# Tuning a minibinder against a DUF2804 family protein

The target, a DUF2804 family protein from Eisenbacteria bacterium (possibly one domain of it): MRLERIDRAAAVRADFRGGVVTPVAFRLDGREHRIARVNARWIDRAARHPCFFFSVTADSGDVYQLQLQGADMVWRVDSVSLEG

The starting binder, 72 residues long: GLSEEVERQFELMDQYIERVVREDPDISEEQIELLEELFEQARERILEGKGVEVELTDDGDIRIITNWDELQ

Predicted structure:
Amino acid sequence: MRLERIDRAAAVRADFRGGVVTPVAFRLDGREHRIARVNARWIDRAARHPCFFFSVTADSGDVYQLQLQGADMVWRVDSVSLEG
Amino acid sequence: GLSEEVERQFELMDQYIERVVREDPDISEEQIELLEELFEQARERILEGKGVEVELTDDGDIRIITNWDELQ
């Protein structure tokens, strides 16, 4: 397992169903990553506006941490863990 | 004043919230407030042309797409 920091904004398609946010694809540096599953969701309320975090497994098998910033509706990719 | 597409997107977000409140007896007021706050930011980005689109899904839910060209 190898963790790499990315810390980049990303384009994301996310479904909103029954109050649950599910990212389904993201694009980073012109490459699209389809999300095979969401492994975990959590919220960080330490700042004035919440950040919504997601651990996801892409179709590649790599695991990404994503966040949706409540302050400005911007998605970021925080890191990737290369497990595949 | 607002374009028809902007008004449609805002209506989709309002209808989604109304349906979630009506149909999910377990959702908390805090969760609804978080969604409303998030959607207020989405509205601001839509008005400013900053790469947010809202689509209706087949099930009456919504999909929100952050445009590639509006990223940092």

Every structure and binding verdict here comes from computation, not from experiment.

In the starting model, the binder's second strand pairs with the target's through backbone hydrogen bonds, from binder I62, I64 and T66 to target F16, A14 and V12. The binder's first helix lies against target F16 through G19, and its second runs past target R45, H49, P50, F52 and M73. Its tail reaches target A9 through A11 and R27.

Each round makes replacements in the current lead, the best binder so far, and is judged against it.

## Round 1

Should E30→D + L34→Y be considered a gain-of-binding variant?

Result: No, it is predicted to lose binding. D30 keeps the salt bridge to target R45. Y34 hydrogen-bonds to that arginine and touches target I43, but gives up target P50. The binder's tail also loses contacts, which may outweigh the gains. The starting design remains the lead.

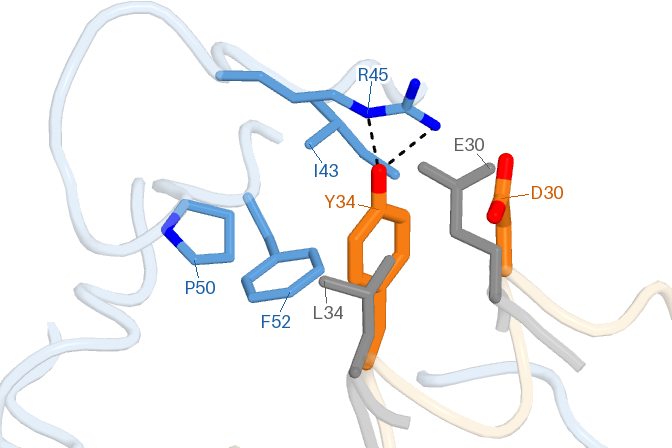
L34→Y and E30→D near target I43, R45, P50 and F52, with old side chains gray, new ones orange and target residues blue. Dashes in these pictures mark polar contacts in a single prediction; the text follows the consensus of the predictions, so the two can differ.

## Round 2

Is binding preserved, improved, or reduced following L38→E + I62→L?

Result: Sharply reduced, by prediction, with no reliable docking. In the lead, L38 rests on target L68 and M73, and I62 on target F16. Burying a carboxylate among such nonpolar groups is probably costly, though the altered branching at 62 could also matter.

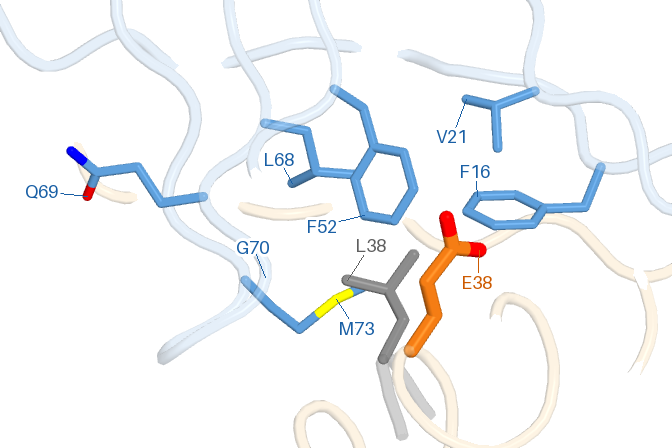
L38→E amid target F16, F52, L68 and M73.

## Round 3

What does D59→E + I64→W do to binding?

Result: It severely impairs predicted binding, and the model cannot place the binder with confidence. In the lead, D59 forms a salt bridge with target R17, and I64 nestles against target F16 and M73. Glutamate keeps the charge, so the bulky tryptophan is the likelier culprit.

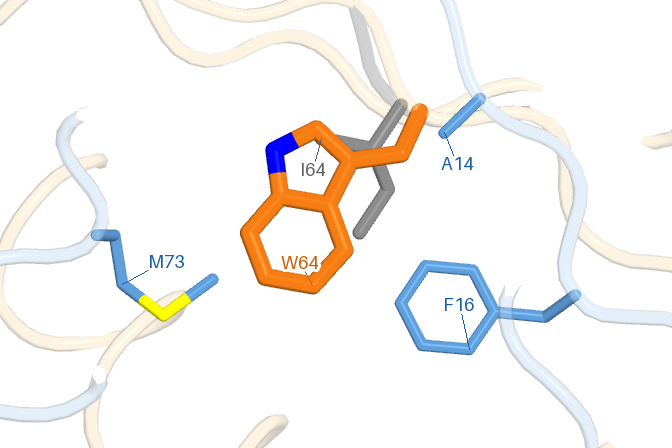
I64→W beside target A14, F16 and M73.

## Round 4

Should I expect Q41→S + I65→S to boost binding?

Result: Yes, a boost is predicted. Q41, on the second helix, merely leaned on target A71 and D72. The shorter S41 hydrogen-bonds to the backbone of target G70 and A71. On the strand, S65 turns a packing contact with target R13 into a hydrogen bond. Small hydroxyl side chains seem to suit these polar spots, and both join the current lead.

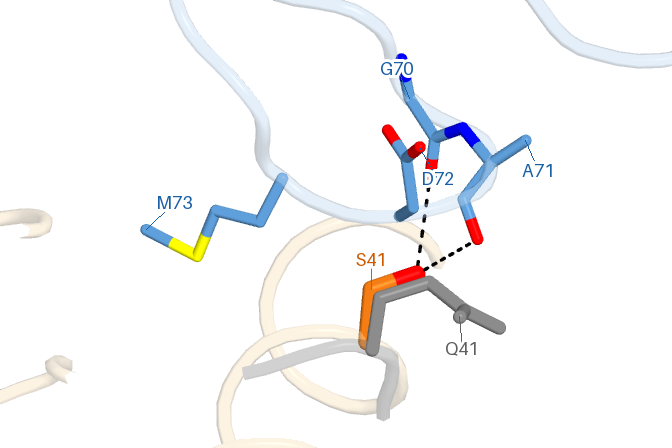
Q41→S beside target G70, A71, D72 and M73.

## Round 5

What happens to binding when the binder carries E30→M + E37→K + F39→Y + R63→A?

Result: Predicted binding deteriorates badly, leaving no trustworthy complex. The replacements remove the partners for salt bridges with target R45 (E30) and D15 (R63), reverse the charge beside target H49 (E37), and add a hydroxyl to the ring touching target F16 (F39). Any of these could contribute.

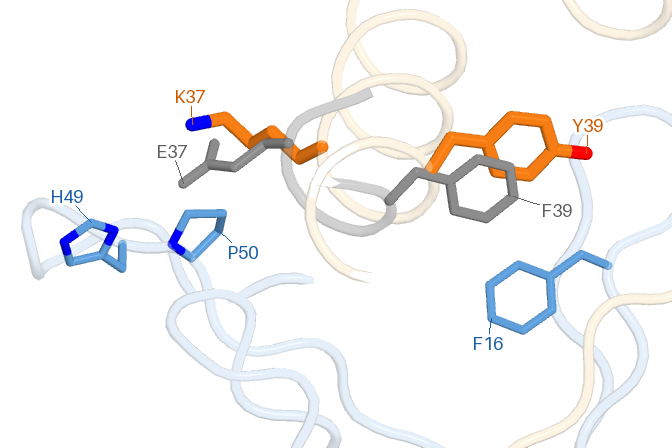
E37→K and F39→Y with target F16, H49 and P50.

## Round 6

Should I62→Y + W68→M be considered a gain-of-binding variant?

Result: No, a large loss is predicted. Y62 keeps its backbone bond to target F16 but stops packing against it. In the lead, the tail's W68 spreads across target A11, V12, R13, A25, F26, R27 and E32, whereas M68 only grazes A11. A flexible methionine apparently cannot stand in for the broad ring.

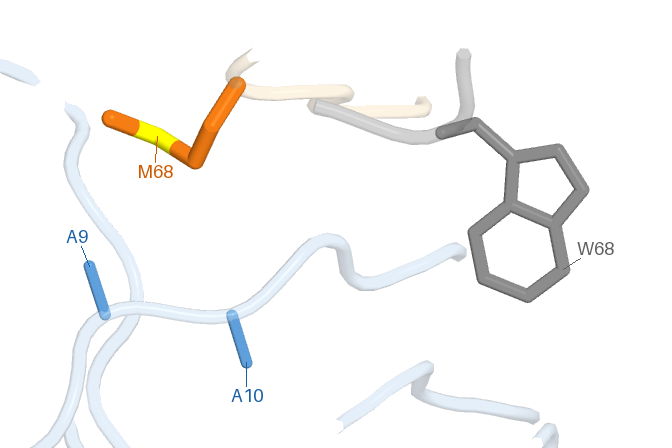
W68→M near target A9 and A10, with the old binder laid onto the new pose.

## Round 7

Is binding preserved, improved, or reduced following D24→Y + I64→N?

Result: Greatly reduced in the model. Y24, in a loop, settles onto target G18, which D24 only brushed. N64 keeps the strand pairing and touches target M73, but loses target F16. A polar amide is probably a poor fit for this greasy spot.

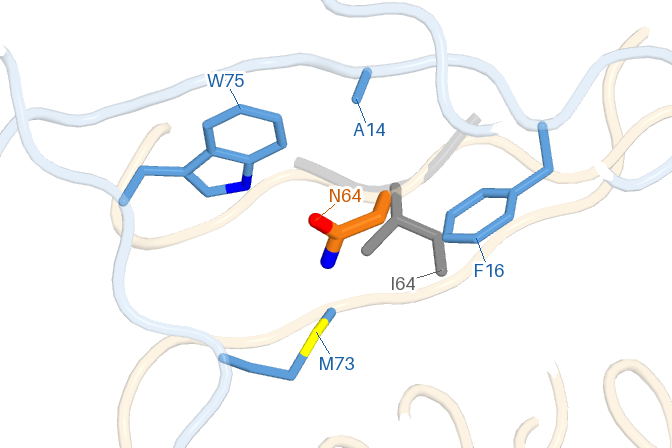
I64→N with target A14, F16, M73 and W75.

## Round 8

What does D24→S + E37→T + I64→M + T66→Y do to binding?

Result: It strongly impairs modelled binding. S24 and Y66 largely repeat their predecessors' contacts. T37 trades target H49 and P50 for M73, while M64 holds target F16 but loses M73. Blame is hard to assign, but position 64 may need isoleucine's shape as well as its greasiness.

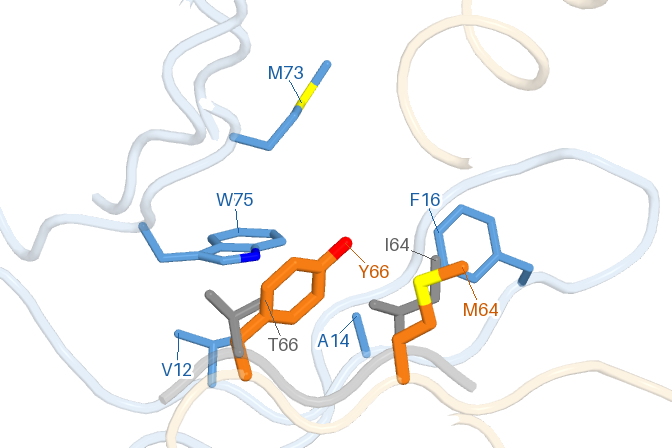
T66→Y and I64→M with target V12, A14, F16, M73 and W75.

## Round 9

Should I expect F39→N + E55→K + D61→E + L71→I to boost binding?

Result: No, expect a decline. N39 loses the contact F39 made with target F16, and binder Y16 loses its hydrogen bonds to the target backbone. E61 still rests on target R17, while positions 55 and 71 have no lasting contact before or after. The missing aromatic ring is a plausible cause.

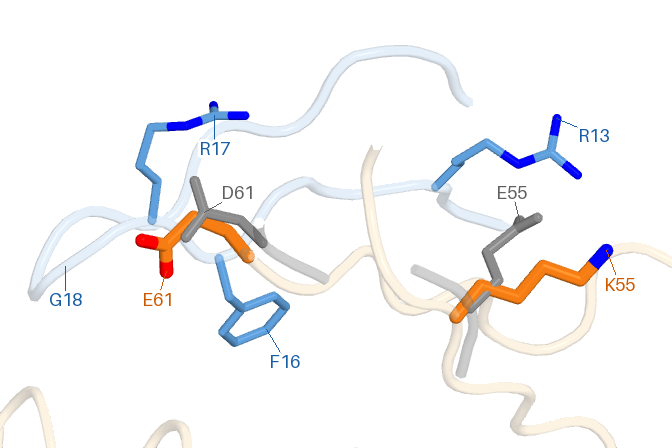
D61→E and E55→K near target R13, F16, R17 and G18.

## Round 10

What happens to binding when the binder carries F39→L + E55→L?

Result: Predicted binding falls steeply, and no dependable pose emerges. E55 has no steady target partner in the lead, so suspicion falls on position 39, where leucine may not fill phenylalanine's space against target F16. An effect of L55 on the binder's fold remains possible.

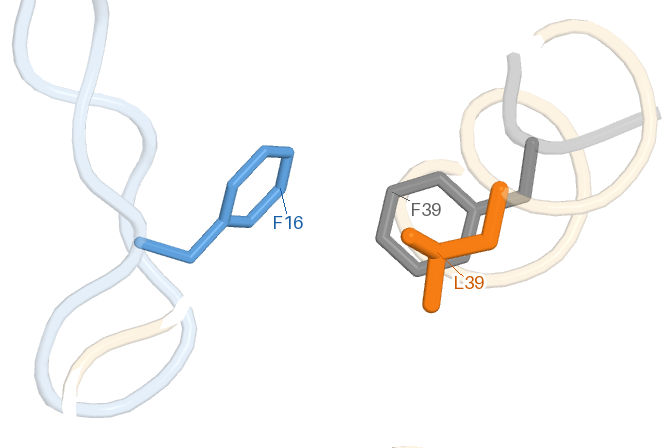
F39→L beside target F16.

## Round 11

Should M13→L + L34→D + E37→L + L47→R be considered a gain-of-binding variant?

Result: Yes, it is predicted to gain binding. D34 forms a salt bridge with target R45, which L34 only leaned on, and still touches target P50 and F52. L37 swaps a hydrogen bond to target H49 for packing against H49 and P50. An acid facing the arginine and a leucine facing the rings plausibly match this surface better. Positions 13 and 47 make no steady contact. All four replacements enter the current lead.

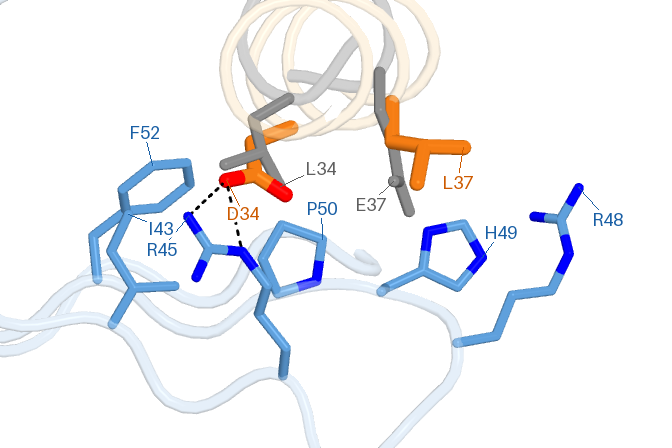
L34→D and E37→L with target R45, H49, P50 and F52.

## Round 12

Is binding preserved, improved, or reduced following D61→W + R63→K?

Result: Improved, according to the model. W61 gives up a salt bridge to target R17 but lies across both R17 and G18; a flat indole suits an arginine and a bare glycine. K63 barely reaches the target, shedding both the salt bridge to target D15 and a close approach to the like-charged target R13. Either change may help, and both are carried forward.

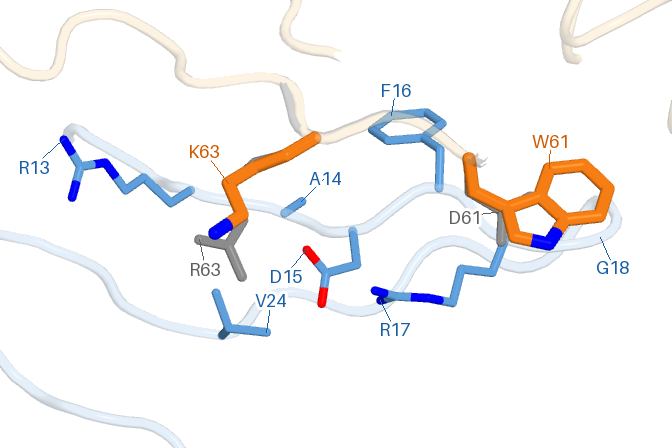
D61→W and R63→K along target R13 through G18.

## Round 13

What does D34→E + L35→A + L38→N + V52→R do to binding?

Result: It drastically impairs predicted binding, with no convincing placement. In the lead, L38 contacts target F16, F52, L68 and M73, so a polar residue there is again the main suspect. Lengthening the acid facing target R45 could also hurt, as could changing L35 and V52, although these two hardly touch the target.

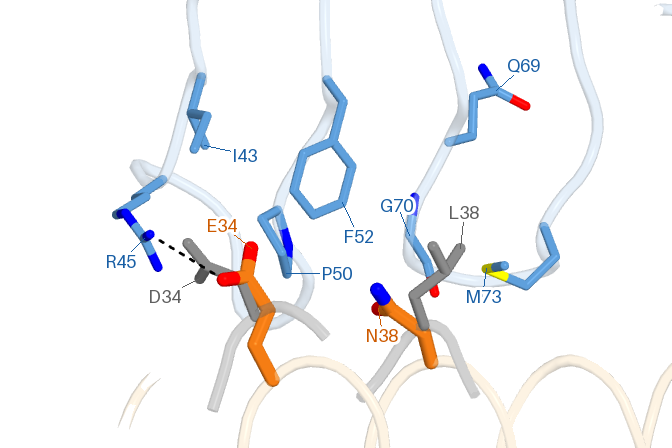
L38→N and D34→E with target R45, P50, F52 and M73.

## Round 14

Should I expect T57→Y + E70→L to boost binding?

Result: No, expect essentially no change. T57, on the first strand, only skims target R17. Y57 packs against target D15 and R17 and hydrogen-bonds to D15, while position 70 stays out of steady contact. The added contacts bring no clear gain, and the lead stands.

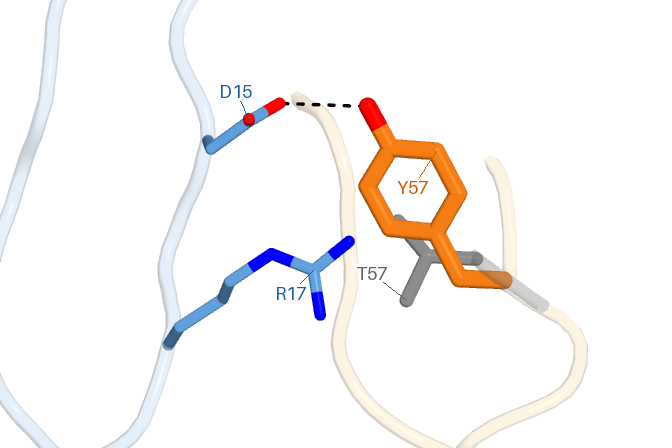
T57→Y beside target D15 and R17.

## Round 15

What happens to binding when the binder carries P25→G + K63→L?

Result: Binding probably stays level in the model. L63 packs along target R13, A14 and D15, where K63 made only glancing contact, and loop position 25 remains without a partner. Position 63 apparently does not need a positive charge. Neither replacement is kept.

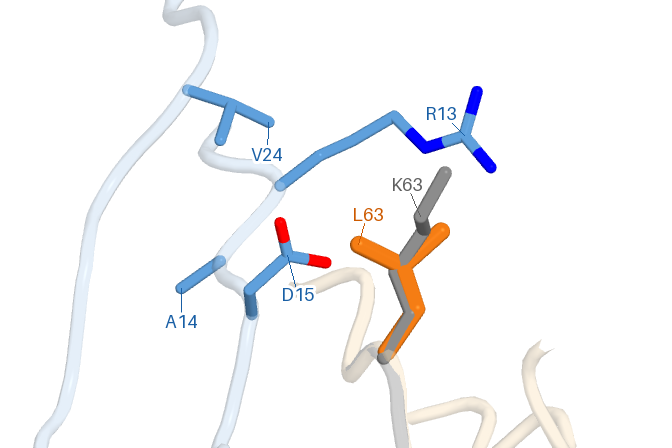
K63→L with target R13, A14, D15 and V24.

## Round 16

Should A42→Y + R45→V + W61→V + Q72→L be considered a gain-of-binding variant?

Result: No, the predicted loss is large. Binder V45 cannot make the arginine's hydrogen bond to the backbone of target M73, and V61 loses target G18. Y42 adds contact with target F16, but may crowd a spot where alanine sat against target M73. L72 gains packing on target A10 and R27, evidently without compensating.

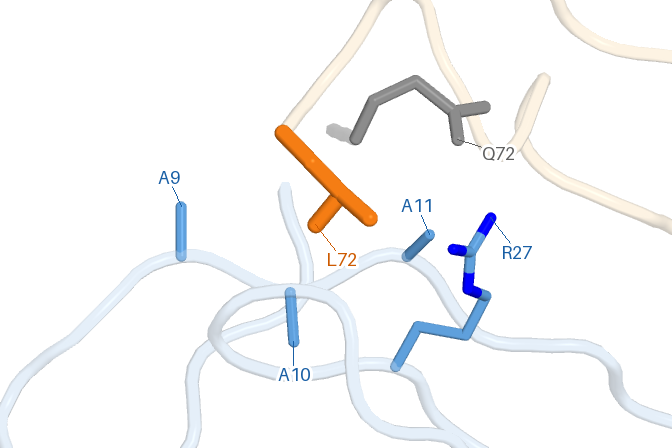
Q72→L near target A9, A10, A11 and R27, with the old binder laid onto the new pose.

## Round 17

Is binding preserved, improved, or reduced following R19→K + T57→Y?

Result: Reduced, by prediction. This time Y57 scarcely reaches target D15. Binder D59 loses its salt bridge to target R17, and binder V20 leaves target G18 and G19. Position 19 has no steady contact either way, so direct contacts do not explain why this pairing fares worse than round 14's.

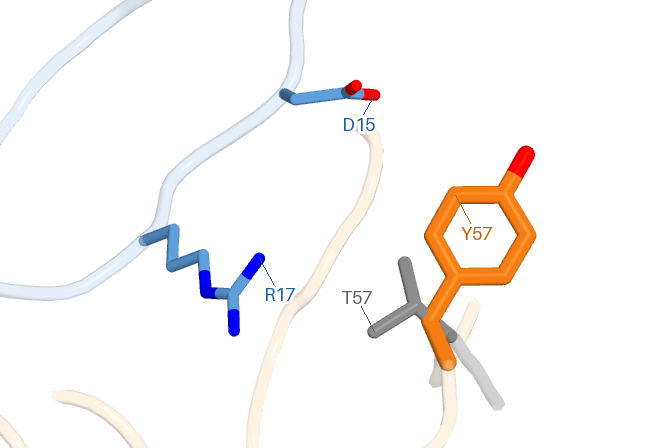
T57→Y near target D15 and R17.

## Round 18

What does R45→W + K63→M + S65→W + W68→E do to binding?

Result: It impairs predicted binding. Binder W45 bonds to the backbone of target D72 instead of M73. M63 and W65 both lean on target R13, but the serine's hydrogen bond is gone. E68 gains a salt bridge with target R27 and contacts around target A11, yet abandons most of the tryptophan's broad footprint, probably a poor trade. The lead is unchanged.

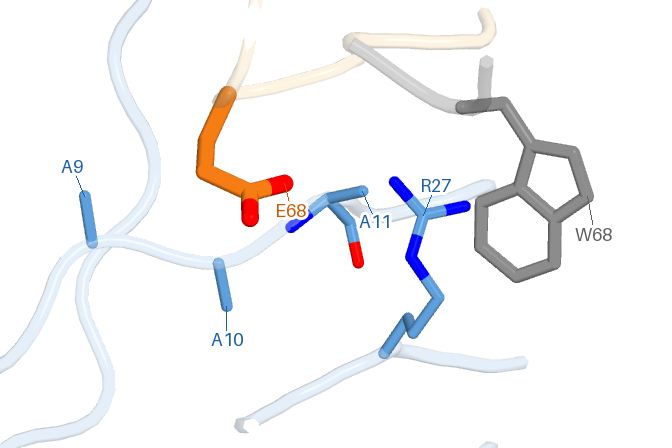
W68→E near target A9, A10, A11 and R27, with the old binder laid onto the new pose.

## What the predictions favor

The best design overall, from round 12: GLSEEVERQFELLDQYIERVVREDPDISEEQIEDLELLFESARERIREGKGVEVELTDDGWIKISTNWDELQ

It carries M13→L + L34→D + E37→L + Q41→S + L47→R + D61→W + R63→K + I65→S. Its interface is confidently modelled, and its predicted binding is far better than the starting binder's.

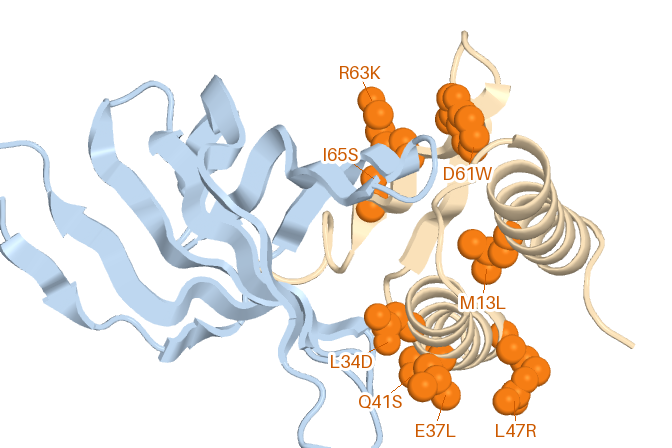
The whole final complex, with the target pale blue, the binder pale orange and side chains that differ from the start as orange spheres.

Replacements always came in groups, so preferences at single positions are inferences. The predictions favor a paired strand at binder positions 62, 64 and 66, and a nonpolar core of binder L38, F39, I62 and I64 around target F16, with L38, I64 and a small A42 covering target M73. Every variant that altered 38, 39, 62 or 64 fared worse, even when the new residue was hydrophobic.

Around that core, they favor acids at binder 30 and 34 facing target R45, leucine at 37 against target H49 and P50, and serines at 41 and 65 for hydrogen bonds. Binder R45 reaches the backbone of target M73, while tryptophans at 61 and 68 cover target R17 and G18 and the patch around target R27.

Avoid polar or oversized residues in the core, and avoid giving up W68's ring. Extra contacts at binder 57 and 63 bring no predicted gain, so they are a poor reason to disturb the rest.